Nanobody mutations at a phage excisionase surface

The target, a phage excisionase from Betaproteobacteria, posed a problem of mixed chemistry: its helices and loops set nonpolar side chains beside charged ones, and a binder had to cover the former without leaving the latter buried and unpaired. All structures and changes in binding described here came from computation, not measurement.

Target sequence: MKWVKLTKYCALSGDTPDAVYAKNRKRIWIEGIHYRKVEDGCIWINIEEVEKWVAQVPVQPQQRHVA

Starting nanobody: QVQLVESGGGLVQAGGSLRLSCAVSGRTSSIIAMGWFRQAPGKEREFVATIYRIGDITLYADSVKGRFTISRDTAKNMVFLQMNSLKIEDTALYYCAVREPPSSSSRSYEGRYQYWGQGTQVTVSS

The predicted pose of the binder on its target:
Amino acid sequence: MKWVKLTKYCALSGDTPDAVYAKNRKRIWIEGIHYRKVEDGCIWINIEEVEKWVAQVPVQPQQRHVA
Amino acid sequence: QVQLVESGGGLVQAGGSLRLSCAVSGRTSSIIAMGWFRQAPGKEREFVATIYRIGDITLYADSVKGRFTISRDTAKNMVFLQMNSLKIEDTALYYCAVREPPSSSSRSYEGRYQYWGQGTQVTVSS
Repeated sequence: MKWVKLTKYCALSGDTPDAVYAKNRKRIWIEGIHYRKVEDGCIWINIEEVEKWVAQVPVQPQQRHVA
Repeated sequence: QVQLVESGGGLVQAGGSLRLSCAVSGRTSSIIAMGWFRQAPGKEREFVATIYRIGDITLYADSVKGRFTISRDTAKNMVFLQMNSLKIEDTALYYCAVREPPSSSSRSYEGRYQYWGQGTQVTVSS
């Protein structure tokens, strides 16, 4: 299953609803690709598309592998 | 702090199999997801597979579905990638990565993986 409700996505990923809303508002995530709003107001996340997006995000400039 | 060491890479003929291992040490109790990523020369890093702590839910890139299997051994703090039916295009440096929850000071949680290994080379020959 690629699509999960926002609450399950947050439980799986450690992300927060506010962080998801910010990515959506800033158009970092695209409706129909990374997320969908359904008629009842629920947000669903495509976790496969999110993992593809995560793979493309550069490692933070100062985030070396640290012990 | 978390340290990751990959092993199991090597040279294999197309159609063959390899099993990659990732030993995870340090503060492992906060890890919520573990993944495998790969990068071929001259290409962008791509997602391969993720296993989530909750329910051991697994997720695969379309290019590897049905050929690769991610698994973990909780007692040994290890994550594995079984790679079957290998193709020349699977040639890459393979990285293990782990995800922790963002710190409370983060304004925007991004779902990123915070700790990465140095990678293990997989080379598939014809």

Numbering runs sequentially along each chain, not by an antibody scheme. Each variant was made from the best design so far and compared with it. All mutations were in the nanobody, whose binding loops are CDR1 to CDR3.

The first variant paired I57R in CDR2 with R99K in CDR3. I57 had grazed target K8 and L12, while R99 lay against target S13 and formed a salt bridge with target E51. Predicted binding was diminished, and no reliable binding arrangement emerged. Lysine may have matched the glutamate less well, or R57 may have been repelled by target K8.

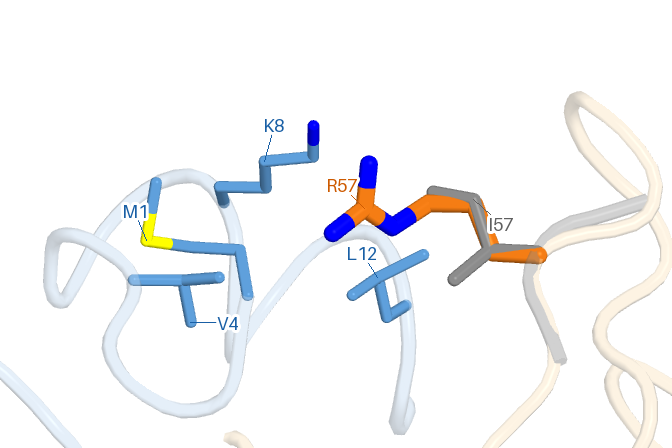
I57R, overlaid on the earlier pose near target K8 and L12, with the old side chain gray, the new one orange and target residues blue. The close-ups each come from a single predicted structure, whose polar contacts are dashed; the text goes by what most predictions agree on, which may be fewer bonds.

S108N and Y115P changed two CDR3 residues that had no lasting target contact. The pair was expected to weaken binding, and the nanobody could not be placed with confidence. Contacts did not explain this, though proline might have distorted the base of the loop.

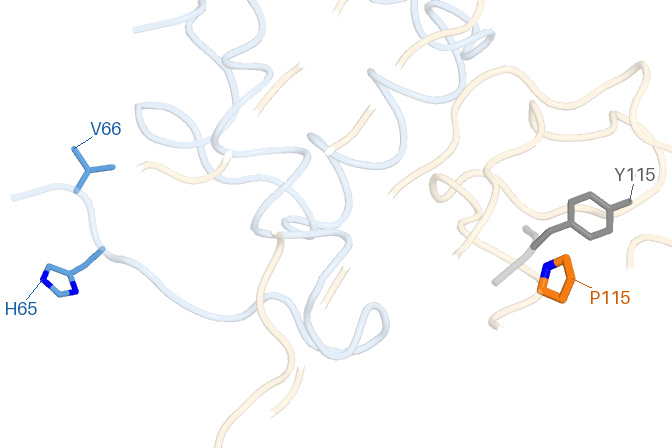
Y115P, with target H65 and V66.

L59Y came with Y109F. L59 in CDR2 had rested on target I47, E48 and E51, and Y109 in CDR3 on target D15. The prediction was a loss, with no dependable pose. Tyrosine may have been too bulky for the leucine's place, although removing the hydroxyl at 109 could also have mattered.

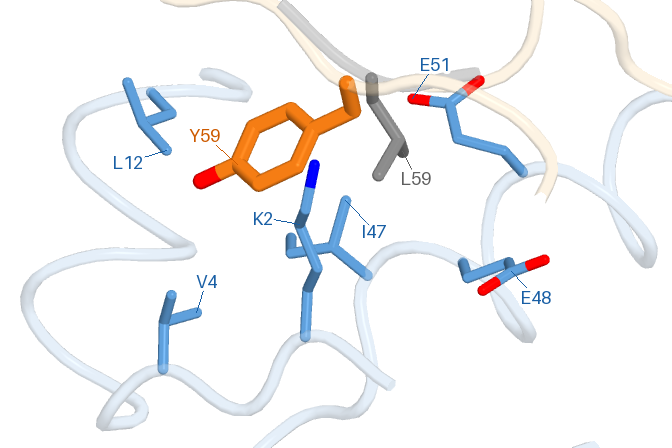
L59Y, with target I47, E48 and E51.

P102D replaced a CDR3 proline that sat against target G14. Modelled binding was reduced, and the complex became uncertain. Aspartate may have loosened the loop or brought unwelcome negative charge near target D15.

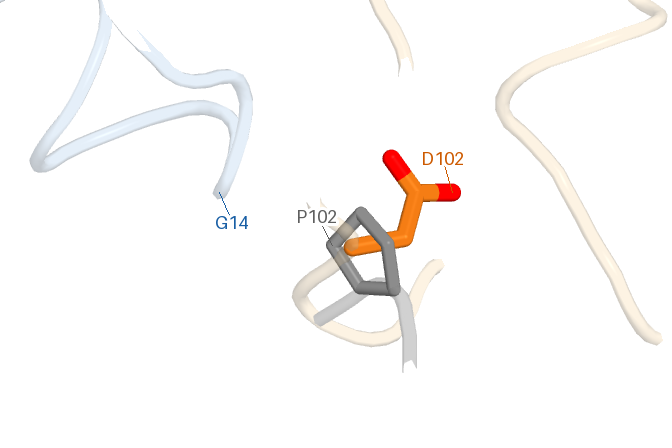
P102D, overlaid on the earlier pose beside target G14.

Y115N altered the CDR3 tyrosine that made no steady contact. It was expected to leave binding as it was, and was not kept. Asparagine did not engage the target either. The ring thus seemed dispensable, pointing to the proline or S108N as the source of that earlier loss.

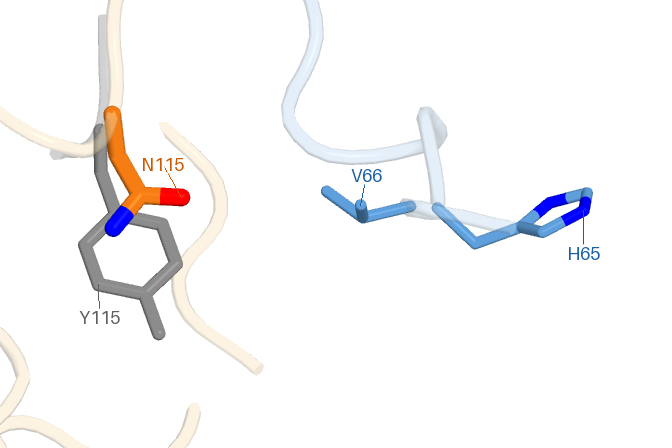
Y115N, with target H65 and V66.

I32M changed a CDR1 residue touching target S13, while L59Y again replaced the leucine on target I47, E48 and E51. The computed result was a loss, without a credible pose. Two losses sharing L59Y cast suspicion on it, but it was never tested alone.

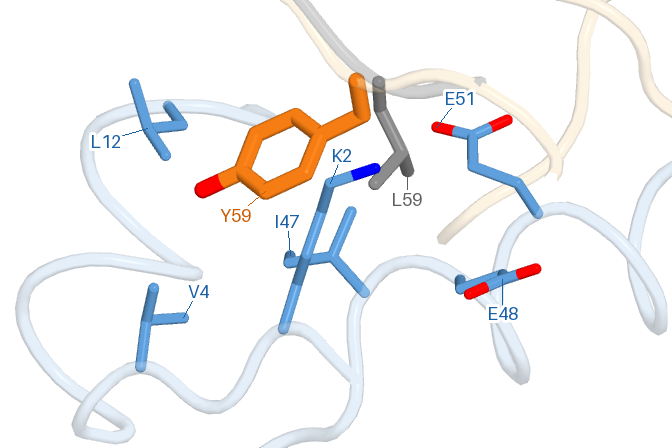
L59Y, amid target L12, I47, E48 and E51.

Y113R replaced a CDR3 tyrosine that hydrogen-bonded to target E51 and lay against both E51 and V54. Predicted binding was enhanced, and the mutation was carried forward. R113 itself held no steady contact. The nanobody shifted, bringing R99 onto target V54 and P102 onto target D15, while I54 left target A11 and L59 left target E51. The benefit probably came from this reseating.

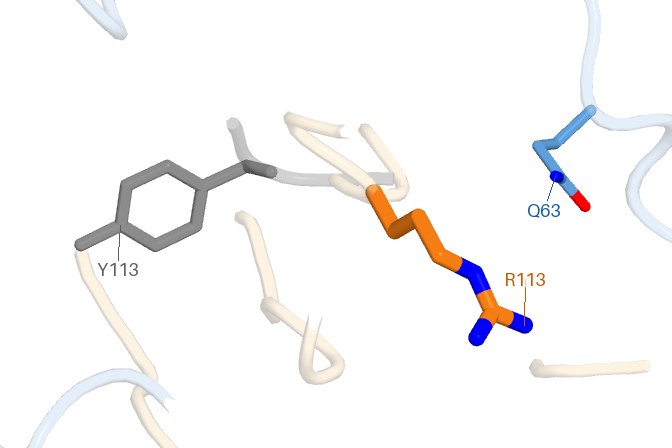
Y113R and target Q63, with the old binder overlaid on the new pose.

I32R and R112Y followed. I32 had started out against target S13, and R112 in CDR3 now touched target W53, V54 and V57, hydrogen-bonding to the W53 backbone. The pair was expected to improve binding, and both were kept. R32 hydrogen-bonded to the backbone of target A11 and lay along target S13 and G14. Y112 stayed against target W53 and V54 and hydrogen-bonded to target Y9 and D15. Arginine suits exposed carbonyls at a helix end, and tyrosine suits a nonpolar patch with a polar rim, so either could have helped.

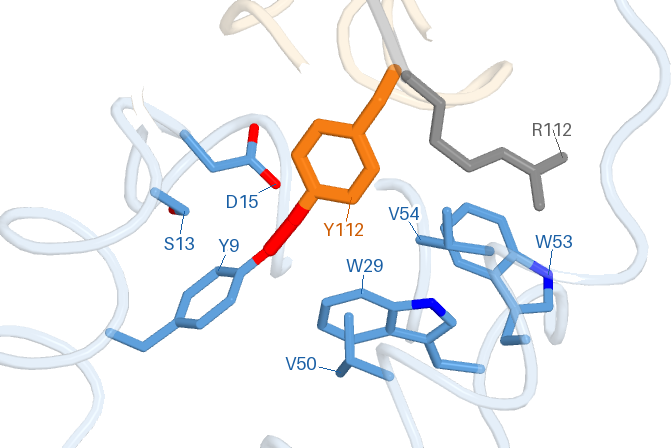
R112Y, with target Y9, D15, W53 and V54.

E110F replaced a CDR3 glutamate with no stable target partner. The prediction was essentially no change, and the mutation was not adopted. F110 reached target A22, K26 and I28, while binder F47 lost target K52, perhaps offsetting the new packing.

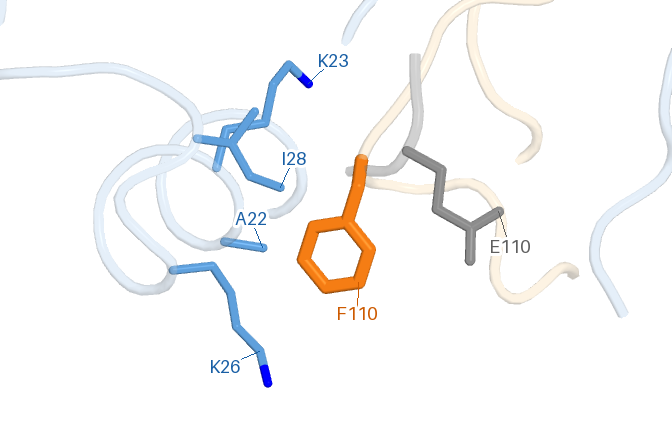
E110F, with target A22, K23, K26 and I28.

Y52W was examined with Y109M. Y52 in CDR2 had touched target L12 and hydrogen-bonded to target E51, and Y109 by now rested on target A22. Modelled binding was enhanced, and both were carried forward. In a shifted pose, W52 kept the hydrogen bond and spread across target Y9, L12, S13, I47 and E51, while M109 met target W53, Q56 and V57. Binder R32 and R45 gained hydrogen bonds to the target backbone at L12 and V57 respectively, and binder K65 regained a salt bridge with target E48. The larger ring plausibly filled the space between two helices better, though its share could not be separated from methionine's.

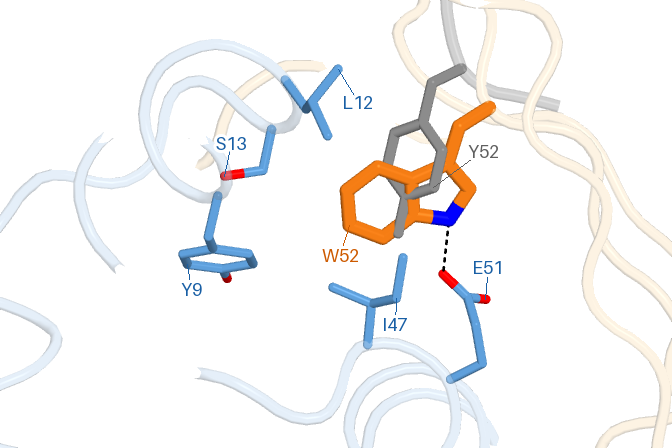
Y52W, with target Y9, L12, S13, I47 and E51.

S104P and Q114L changed CDR3, where S104 had brushed target T16 and Q114 lay on target V57. They were expected to weaken binding greatly. P104 made no steady contact, and L114 touched target V54 and V57, but the pose moved. W52 lost its hydrogen bond and packing with target E51, and R32 its bond to target L12. Those losses probably outweighed the added nonpolar contact.

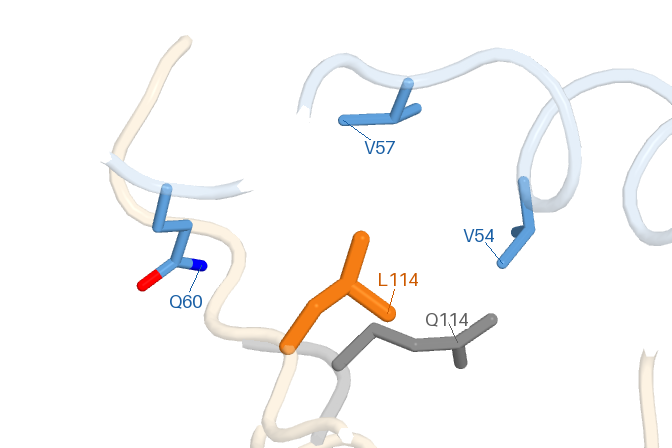
Q114L, with target V54, V57 and Q60.

E110F was tried again on the newer design, where the glutamate still lacked a steady partner. The computed outcome was a loss. F110 covered target A22, K23, K26 and I28, and its backbone hydrogen-bonded to K23. However, the nanobody moved, breaking both R32 bonds to the target backbone and the packing of W52 on target E51. Reaching this patch seemed to cost contacts elsewhere, more so here than before.

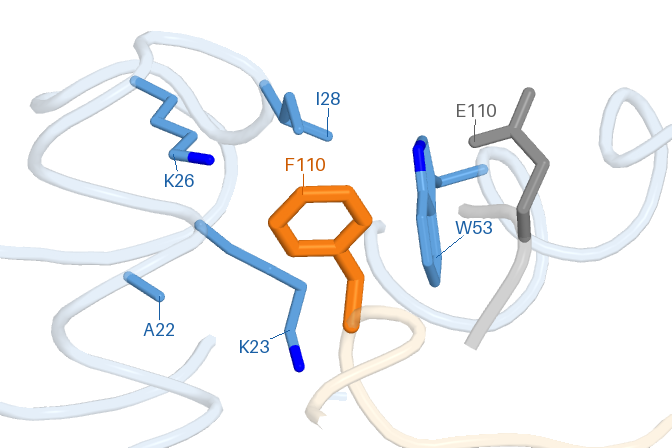
E110F and target A22, K23, K26 and I28, with the old binder overlaid on the new pose.

S108D replaced a serine that now skimmed target K23, I28 and W53. Predicted binding was diminished. D108 found no lasting partner, R32 lost its bond to target L12, and packing lapsed between W52 and target E51 and between P102 and target G14. A carboxylate may have been poorly suited to this partly nonpolar spot.

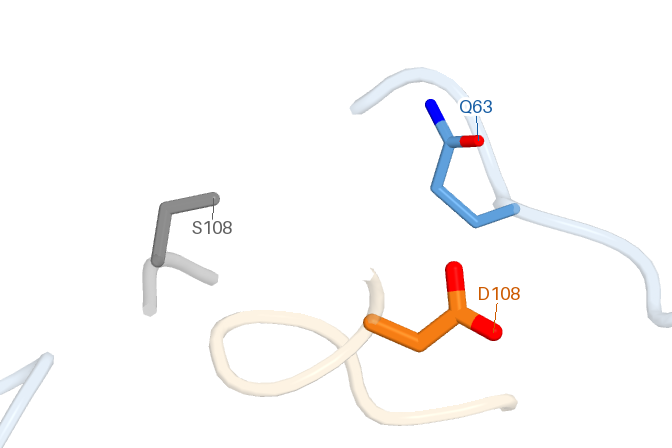
S108D and target Q63, with the old binder overlaid on the new pose.

W52F, combined with E110F, changed the tryptophan spanning the target's helices and the unengaged glutamate. The pair was expected to weaken binding. F52 touched only target L12, F110 again reached the patch around target K26, and the shifted pose separated binder K65 from target E48. Phenylalanine lacks tryptophan's breadth and hydrogen-bond donor, which likely hurt, but E110F had already been unfavorable alone in this design.

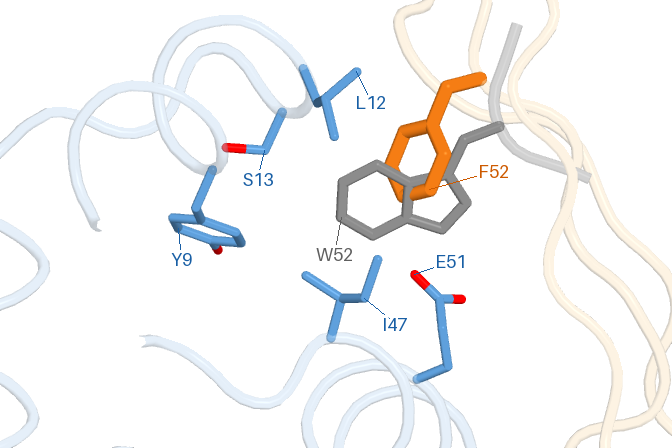
W52F, with target Y9, L12, S13, I47 and E51.

S108D and E110F were then combined, replacing the serine near target K23, I28 and W53 and the free glutamate. The prediction was a loss. D108 stayed unpaired and F110 met target K26 and I28, while a shift cost W52 its packing on target E51 and M109 its contact with target W53. Neither mutation appeared to rescue the other.

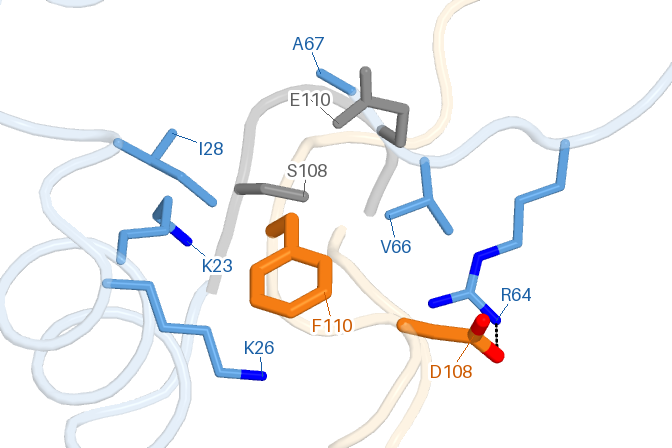
E110F and S108D, with target residues including K23, K26 and I28 and the old binder overlaid on the new pose.

P101L and S106G altered CDR3, where P101 had rested on target G14 and S106 had lightly touched target A19 and K23. Modelled binding was sharply diminished. L101 still met target G14, but G106 had no steady contact, and the pose shifted. W52, P102 and M109 lost packing on target E51, D15 and Q56 respectively. Removing a proline and adding a glycine may have made the loop too flexible.

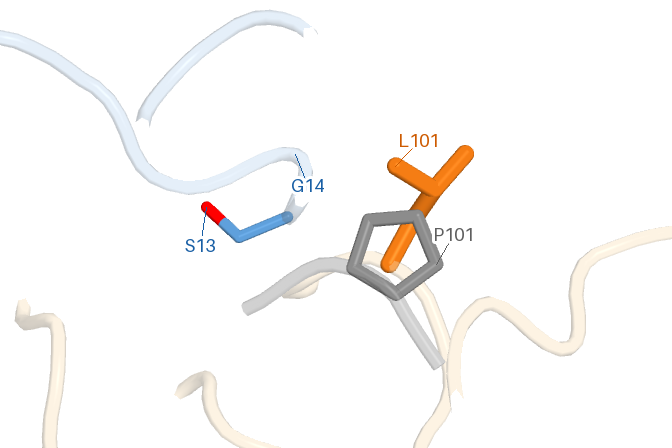
P101L, with target S13 and G14.

T50Q and R99H changed two partners of target E51: T50 in CDR2 had hydrogen-bonded to it, and R99 supplied the salt bridge. They were expected to weaken binding severely, and no trustworthy pose remained. Histidine is shorter than arginine and mostly neutral, and glutamine is longer than threonine, so the glutamate probably lost its well-fitted partners.

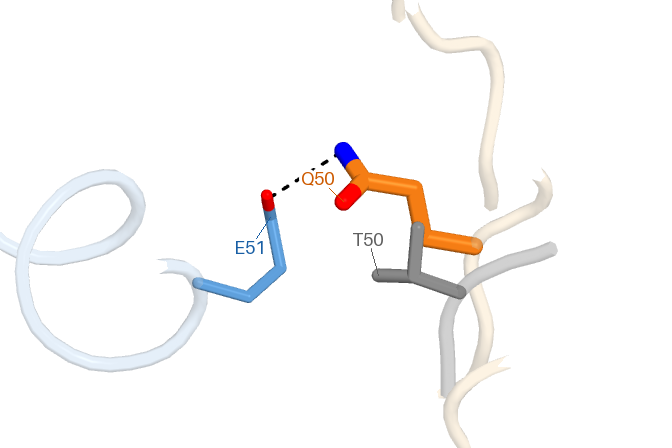
T50Q, with target E51.

The best design overall carried I32R, Y52W, Y109M, R112Y and Y113R. It was predicted to bind far better than the starting nanobody, with moderate confidence in its interface.

Final sequence: QVQLVESGGGLVQAGGSLRLSCAVSGRTSSIRAMGWFRQAPGKEREFVATIWRIGDITLYADSVKGRFTISRDTAKNMVFLQMNSLKIEDTALYYCAVREPPSSSSRSMEGYRQYWGQGTQVTVSS

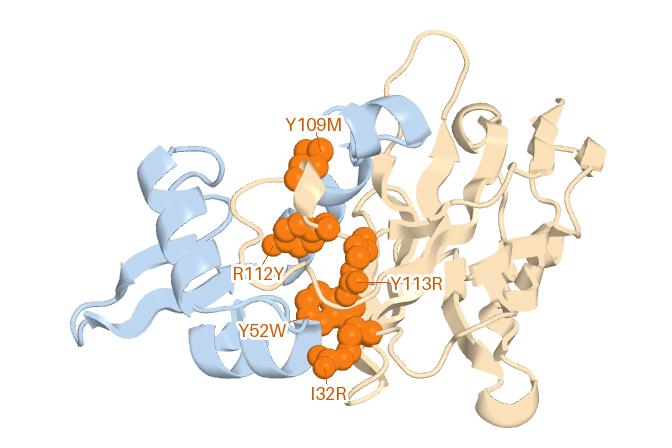
The final complex, with the target pale blue, the binder pale orange and side chains that differ from the start as orange spheres.

The predictions favored a binder that surrounded target E51 with a small hydroxyl side chain at 50, tryptophan at 52 and arginine at 99. They also favored arginine at 32 against the target's A11 and L12 backbone, and methionine at 109 and tyrosine at 112 around target W53, although these came from paired mutations. Arginine at 113 helped alone, apparently indirectly. Binder framework residues F37, R45, F47 and W116 covered the target stretch from E51 to V59, and binder K65 paired with target E48.

The predictions disfavored aspartate at binder 102 or 108 and, less certainly, tyrosine at 59 or adding or removing CDR3 prolines. Phenylalanine at 110 added contacts without predicted benefit. Above all, they argued against disturbing W52: every variant that lost its packing on target E51 was predicted to bind less well.